Notes on a minibinder for the PasT toxin

The target is the persistence and stress-resistance toxin PasT from a member of the Betaproteobacteria, and the chain used here may be only one domain of it. All the structures and all the outcomes below are computed, and none has been measured in a laboratory.

Target sequence, PasT: MTRVEKSVLVMYPALSMWQLVEDIPRYSEFLPWCSEAVIHEREAEHTKATIFINFHGLKQQFTTSNTSVAGERVLMELVEGPFQHLRGEFVFKALREDACKIEFVLEWTFSSKLLEKVVGPVFQHIANTMVDAFVSRADDLHSRGIRGY

Starting binder, 71 residues: QFSESAFALIMRLVKSAKNKDELYEAFKRLFRQLMEEEDDDDDDEEEEEEFEELYSIVLDMYEDYMEELNQ

Predicted structure:
């Protein structure tokens, strides 16, 4: 089982950062490895979505069932994909009205040892850069004068 | 001994093969090499499934690369 943990402090509201993580259809705008992201089901606290990866021609996809608490948490659990298991979590801890701590964890095991050898380093790179990508998106929105960033 | 990632080796194969036949033969050599590093307790049916799965990924990468070259 492979695990990545990342935490950062950002000068954006917890709710704003949570909203970026929840805005799944826009992932392809700022996640270089994400070619498409599609919501299949969305309710107040639940989302089912598929993430499509394209990293230098390496194509993968996986579907998660997400449980969310606004401004506080997103839990992602595997529905389908090239994994025996996959579980992820974002936690947003408000420090001030305009600052928060983001804690991210992602755990996975590929369904094939050979896929783990080939795809594993790519997926680990994706996981290690995930939080920084959302922070960069917030910085970009801020530079454009978008309210809330 | 072997420090280069499997992904990097695959990318090199994809970019150097002149055609699909050459890609397949190069991939067979790479796959055998990768399996020798992991060869503890193998089943021939599992190896064939892994071969087909990984080769389909490699072939897809190759076809995308060749299409990019034609643009």

The starting design is a bundle of three helices. It sits on a target surface made of two parts. One is a helical stretch with the greasy residues L114, L115, V118 and V122 and the lysines K113 and K117. The other is a strand and loop region with F55, H56, G57, L58, K59 and Q60. Binder helix 1 lays A6, F7, I10 and M11 against both parts: A6 and I10 meet V118, F7 meets F55, L58 and V122, and M11 meets H56. Helix 2 brings L34 to L114 and K117, while E37 and E38 form salt bridges with K117. Helix 3 places E50 and L54 on L114, M61 on G57 and L58, and D60 and D64 in salt bridges with K59. An acidic loop joins helices 2 and 3. Each design below changes the parent, meaning the best design so far.

Design 1. The mutation is I57R, on binder helix 3. The modelled interaction gets weaker, and the parent stays. In the parent, I57 makes light contact with the target's L58, Q60 and L115. With R57, the model no longer settles on a trustworthy placement. A likely reason is that a long, charged side chain suits the greasy L58 and L115 less well than isoleucine does.

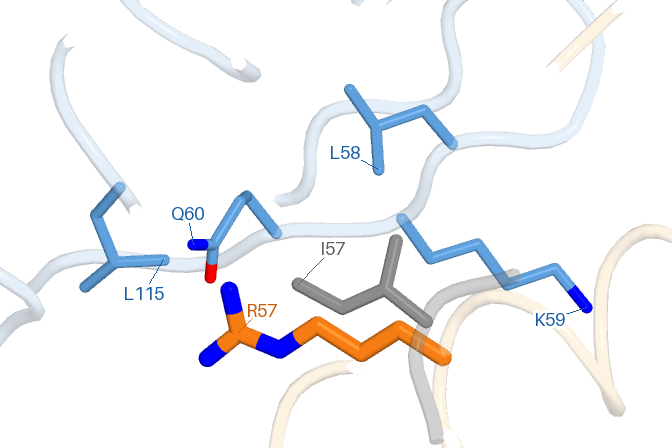
Close-up of I57R, with the old side chain in gray, the new one in orange and the target's L58, K59, Q60 and L115 in blue. Only one of the repeated predictions is pictured each time, with dashes for its possible hydrogen bonds; the description keeps to bonds found in a majority of the models.

Design 2. Here M35V changes a residue on binder helix 2. The design scores level with the parent, which is kept. Neither M35 nor V35 holds a steady contact with the target, which fits the flat result. The neighbouring L34 loses its backbone hydrogen bond to the target's K117, with no visible cost in the prediction.

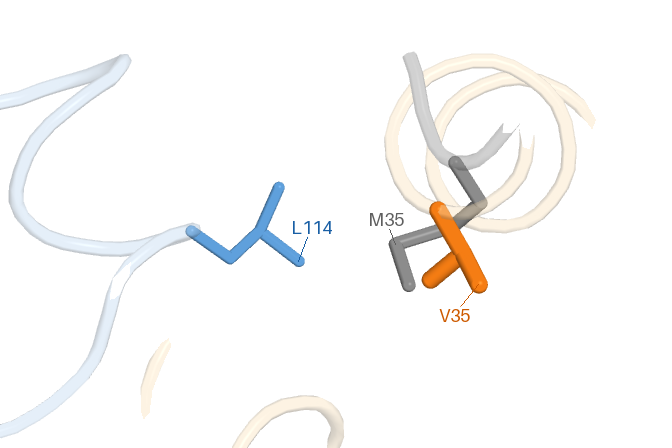
Close-up of M35V near the target's L114.

Design 3. E50D shortens an acidic side chain on binder helix 3. The modelled interaction is about as strong as before, and the parent does not change. Both E50 and D50 rest against the target's L114. The charge is the same and the contact survives, so the loss of a little length seems to matter little here.

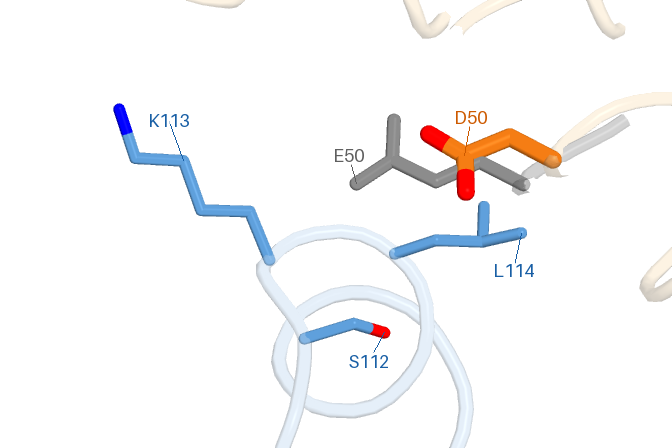
Close-up of E50D with the target's S112, K113 and L114.

Design 4. L34D puts an acid on binder helix 2 in place of a leucine. It scores below the parent, which remains in place. L34 packs against the target's L114 and K117 and also makes a backbone hydrogen bond to K117. With D34, the predicted complex loses its confident placement. Aspartate could in principle attract a lysine, but it is small and charged, probably a poor substitute for leucine beside L114.

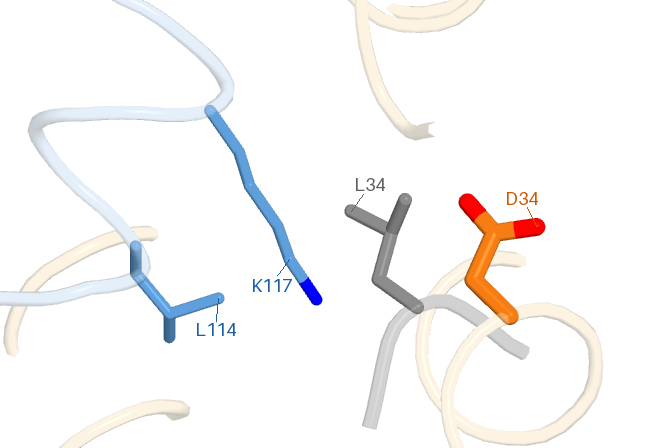
Close-up of L34D with the target's L114 and K117.

Design 5. E38L makes the opposite kind of swap, acid to leucine, one turn further along binder helix 2. The modelled interaction gets stronger, and this design becomes the parent. E38 lies against the target's K117 and forms a salt bridge with it. L38 gives up that bridge but packs against K113, L114 and K117. The wider contact, including greasy against greasy at L114, plausibly outweighs the lost charge pair. L34's backbone hydrogen bond to K117 also disappears, as it does in design 2.

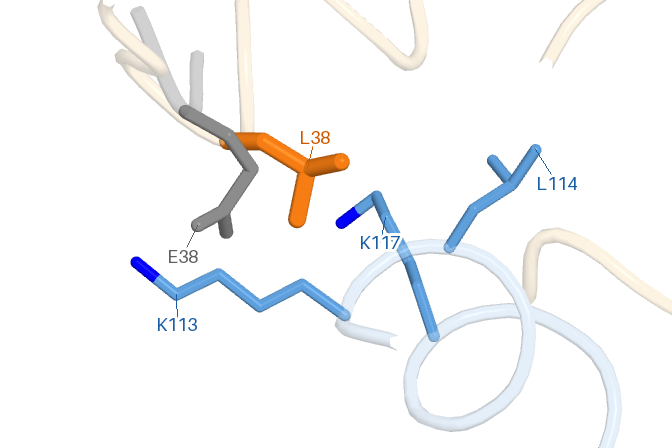
Close-up of E38L with the target's K113, L114 and K117.

Design 6. Two mutations arrive together on binder helix 3, E53D and D60H. This design scores below the parent, so neither is carried forward. E53 grazes the target's S112 and L115, and the shorter D53 reaches neither. D60 forms a salt bridge with K59, and H60 has no steady contact. Both changes remove something, and the pair cannot show which loss counts for more.

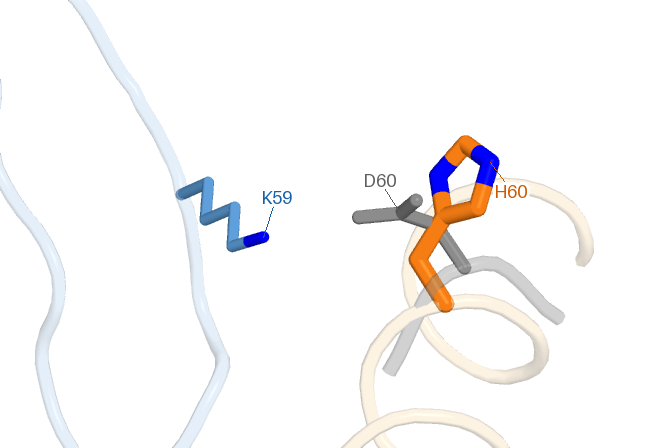
Close-up of D60H with the target's K59.

Design 7. I57V returns to the position of design 1 on binder helix 3, with a much milder change. Even so, the modelled interaction is weaker, and the parent holds. V57 still brushes L58 and Q60 on the target but no longer touches L115. Valine is greasy like isoleucine but smaller, so the missing reach is a reasonable suspect.

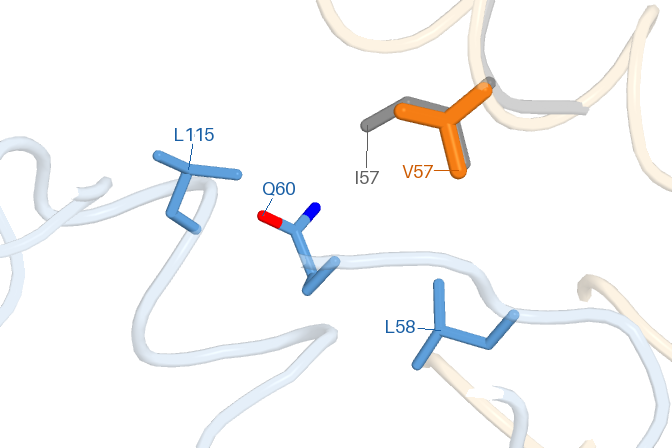
Close-up of I57V with the target's L58, Q60 and L115.

Design 8. E53S and D60K revisit the two helix 3 positions of design 6. The pair scores below the parent and is dropped. S53 loses the light contacts that E53 has with S112 and L115. K60 replaces a salt bridge with a positive charge close to the target's own positive K59, which is probably unfavourable. The binder's F31 now packs against L114, but that gain does not rescue the prediction. Again, the two effects cannot be separated.

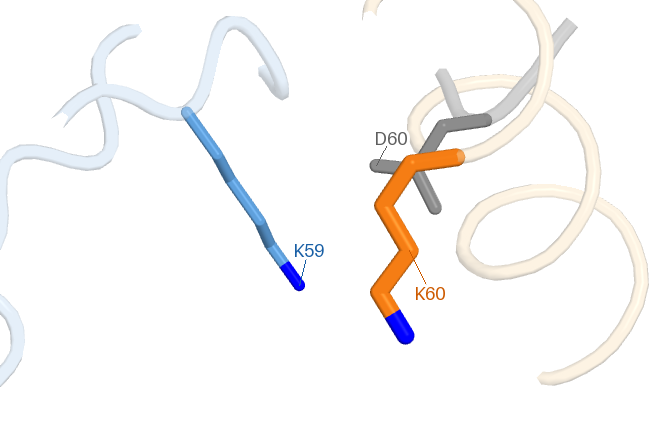
Close-up of D60K with the target's K59.

Design 9. A6R replaces a very small residue on binder helix 1 with a large, positively charged one. The modelled interaction becomes far weaker, and the parent stays. A6 sits snugly against the target's K117 and V118. With R6, no reliable placement emerges. The likely trouble is both bulk where alanine fits and positive charge next to K117.

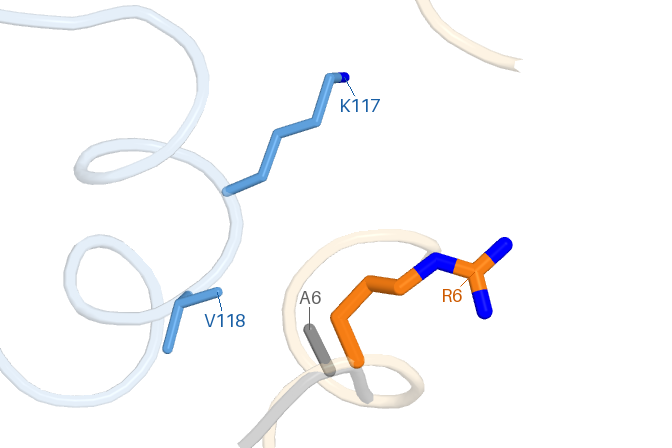
Close-up of A6R with the target's K117 and V118.

Design 10. I10L, also on binder helix 1, trades one greasy side chain for another of equal size. It scores below the parent, which is retained. Both I10 and L10 pack against the target's V118, so the direct contact does not explain the drop. The salt bridge between the binder's D60 and K59 is lost as well, but whether that is the cause remains open.

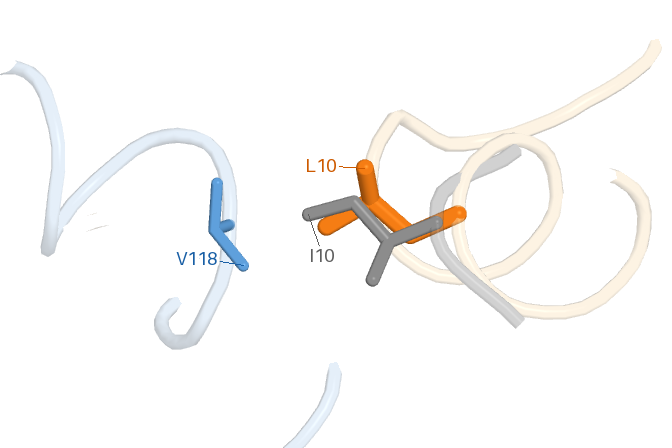
Close-up of I10L with the target's V118.

Design 11. E53R now changes position 53 alone, from acid to base, on binder helix 3. The modelled interaction gets stronger, and this design is the new parent. Where E53 only grazes S112 and L115, R53 packs against L115. Arginine is longer than glutamate, while the aspartate and serine of designs 6 and 8 are shorter and make no steady contact, so reach is a plausible theme. Elsewhere, F31 gains contact with L114 and E50 gains a hydrogen bond with S112.

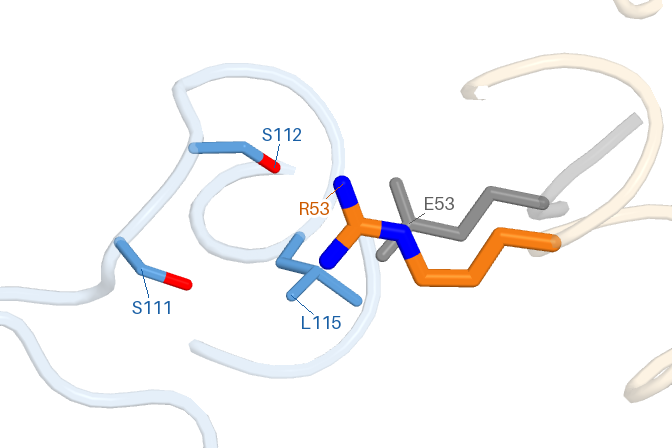
Close-up of E53R with the target's S111, S112 and L115.

Design 12. E68K reverses a charge near the end of binder helix 3. It scores above the parent and takes its place. E68 has no steady target contact, and K68 only lightly meets H56. The surroundings change more: R53 gains a hydrogen bond with S112, and D64 moves from its salt bridge with K59 to contacts with H56 and G57. D60 also loses its bridge to K59, and L34 loses its contact with K117. With gains and losses on both sides, the contacts only partly account for the improvement.

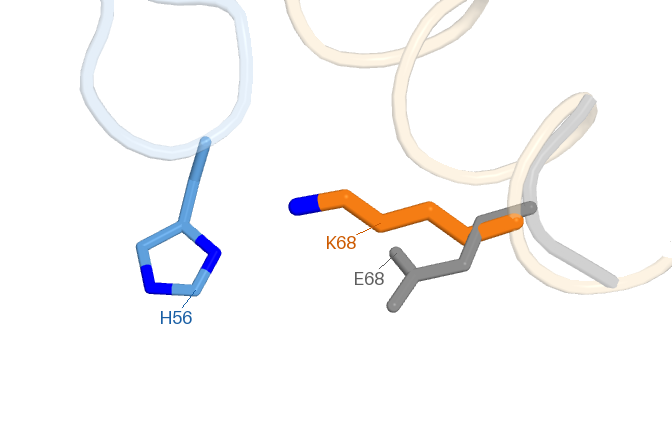
Close-up of E68K near the target's H56, with the old binder laid onto the new pose.

Design 13. D40E lengthens an acid in the loop between binder helices 2 and 3. The prediction is essentially unchanged, and the parent is kept. D40 has no steady contact, and E40 just reaches the target's K113. Opposite charges should be compatible there, but so slight a touch apparently adds little.

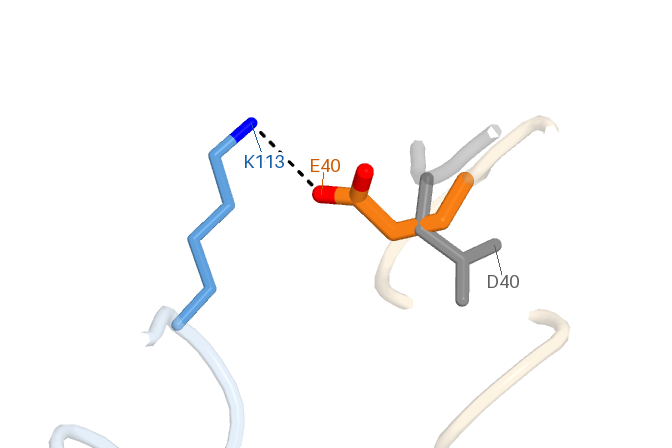
Close-up of D40E with the target's K113.

Design 14. K68L puts a greasy residue at the position changed in design 12. The modelled interaction gets weaker, and K68 stays in the parent. L68 loses the light contact with H56, and D64 leaves H56 and G57. In exchange, D60 and D64 regain their salt bridges with K59, and L34 regains K117. Those returning bonds do not make up the difference, a warning against judging a design by its salt bridges alone.

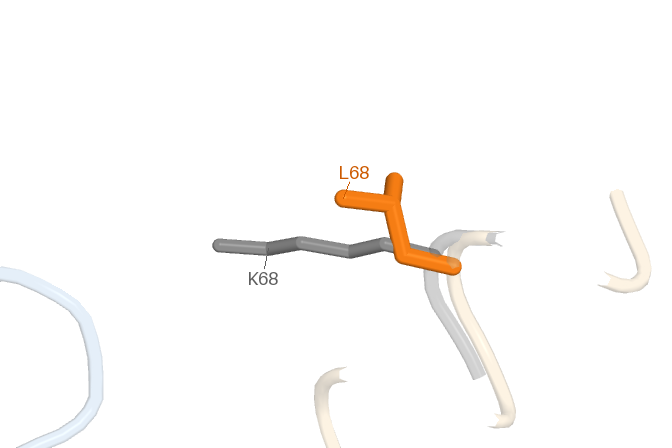
Close-up of K68L, with the old binder laid onto the new pose and no target residue close enough to be drawn.

Design 15. D39E, in the loop, comes together with K68Q on binder helix 3. The design scores below the parent, which is unchanged. Neither D39 nor E39 has a steady target contact, and Q68 loses the touch on H56. The other contacts shift just as they do with K68L, including the restored bridges to K59. The resemblance points towards position 68, though the pairing leaves this unproven.

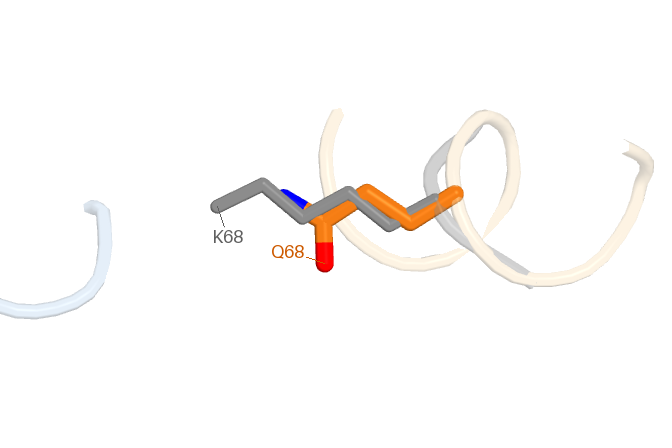
Close-up of K68Q, with the old binder laid onto the new pose and no target residue close enough to be drawn.

Design 16. D41P places a proline in the binder's acidic loop. The modelled interaction holds steady, and the parent remains. Neither D41 nor P41 has a steady contact with the target, so a flat result is unsurprising.

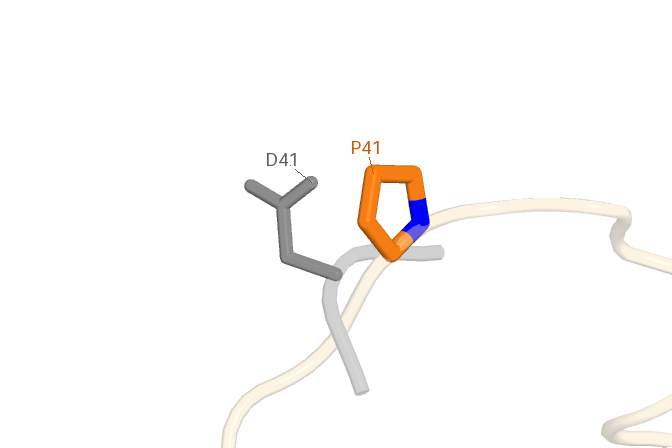
Close-up of D41P, with no target residue close enough to be drawn.

Design 17. M11F on binder helix 1 is combined with L38G on helix 2. The modelled interaction is far weaker, and both mutations are discarded. F11 still packs against the target's H56, as M11 does. G38, which has no side chain to speak of, keeps only a faint touch on K117 and loses K113 and L114. R53 also lets go of S112 and L115. The lost leucine contact is the more visible damage, but the pair does not isolate it.

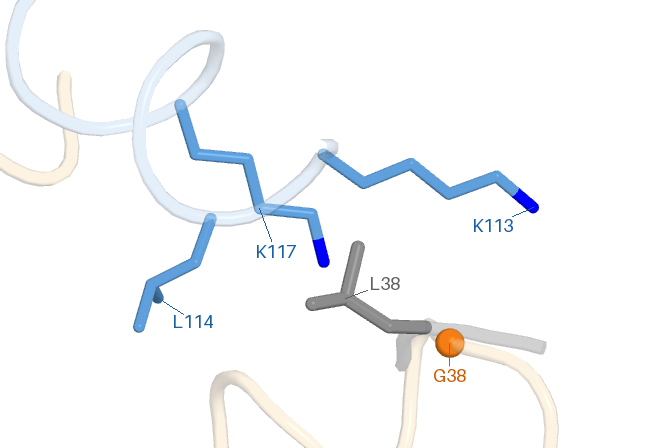
Close-up of L38G with the target's K113, L114 and K117.

Design 18. Q1D, at the start of the binder chain, is joined with D40E in the loop. The pair scores above the parent and replaces it. D1, like Q1, has no steady target contact. E40 now packs against K113, a sensible partner for an acid. Yet D40E alone leaves the prediction flat in design 13, so the gain belongs to the pair, and the contacts do not show what Q1D contributes.

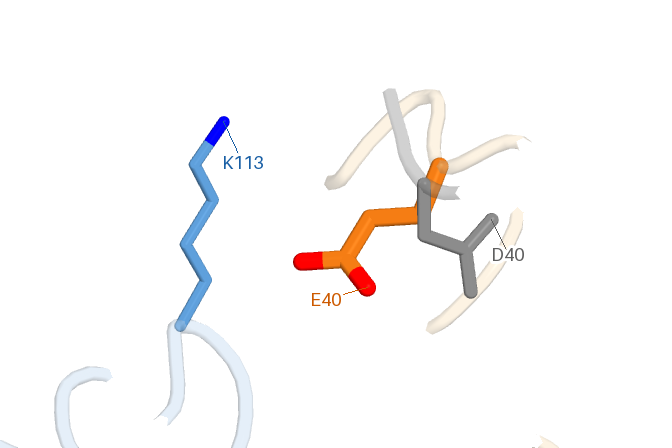
Close-up of D40E with the target's K113.

The best design overall is design 18, which carries Q1D, E38L, D40E, E53R and E68K. Its modelled interaction is far stronger than that of the starting design, and its interface is predicted with confidence.

Final binder: DFSESAFALIMRLVKSAKNKDELYEAFKRLFRQLMEELDEDDDDEEEEEEFERLYSIVLDMYEDYMEKLNQ

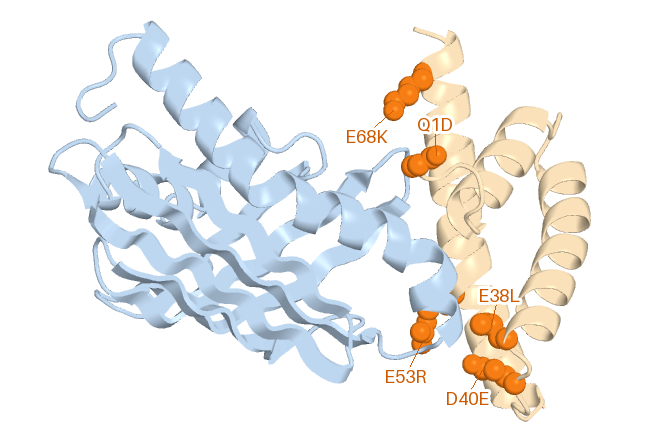
The whole final complex, with the target in pale blue, the binder in pale orange and the side chains that differ from the start as orange spheres.

What does this target want from a binder? The predictions favor a greasy core. In the final model, F2 and F7 cover F55 and V122, I10 and L54 meet V118, L34 and L38 meet L114, and I57 and M61 meet L58. Position 34 favors leucine over aspartate, and position 57 favors isoleucine over both arginine and the slightly smaller valine. Position 10 favors isoleucine over leucine, for reasons the contacts leave unclear. Position 6 calls for something small, since arginine there is predicted to be very costly beside K117.

Around that core, position 38 favors leucine over glutamate. Glycine there does very badly, though only alongside M11F. Position 53 favors a long arginine that reaches L115, while the shorter aspartate and serine appear only in losing pairs. Position 68 favors lysine over glutamate and leucine, and probably over glutamine, although its contact is slight.

Acids can suit the lysines: E37 keeps its salt bridge with K117, and E40 lies against K113. Still, bridges to K59 come and go without tracking the outcome, so they are a weak guide. Replacing D60 with histidine or lysine goes with a weaker prediction, but always beside a change at 53. Positions 35 and 41, away from steady contact, tolerate the changes tried, as does the conservative E50D. What the predictions advise against is charge pushed into the greasy contacts, bulk at position 6, and the loss of side-chain reach at positions 38 and 57.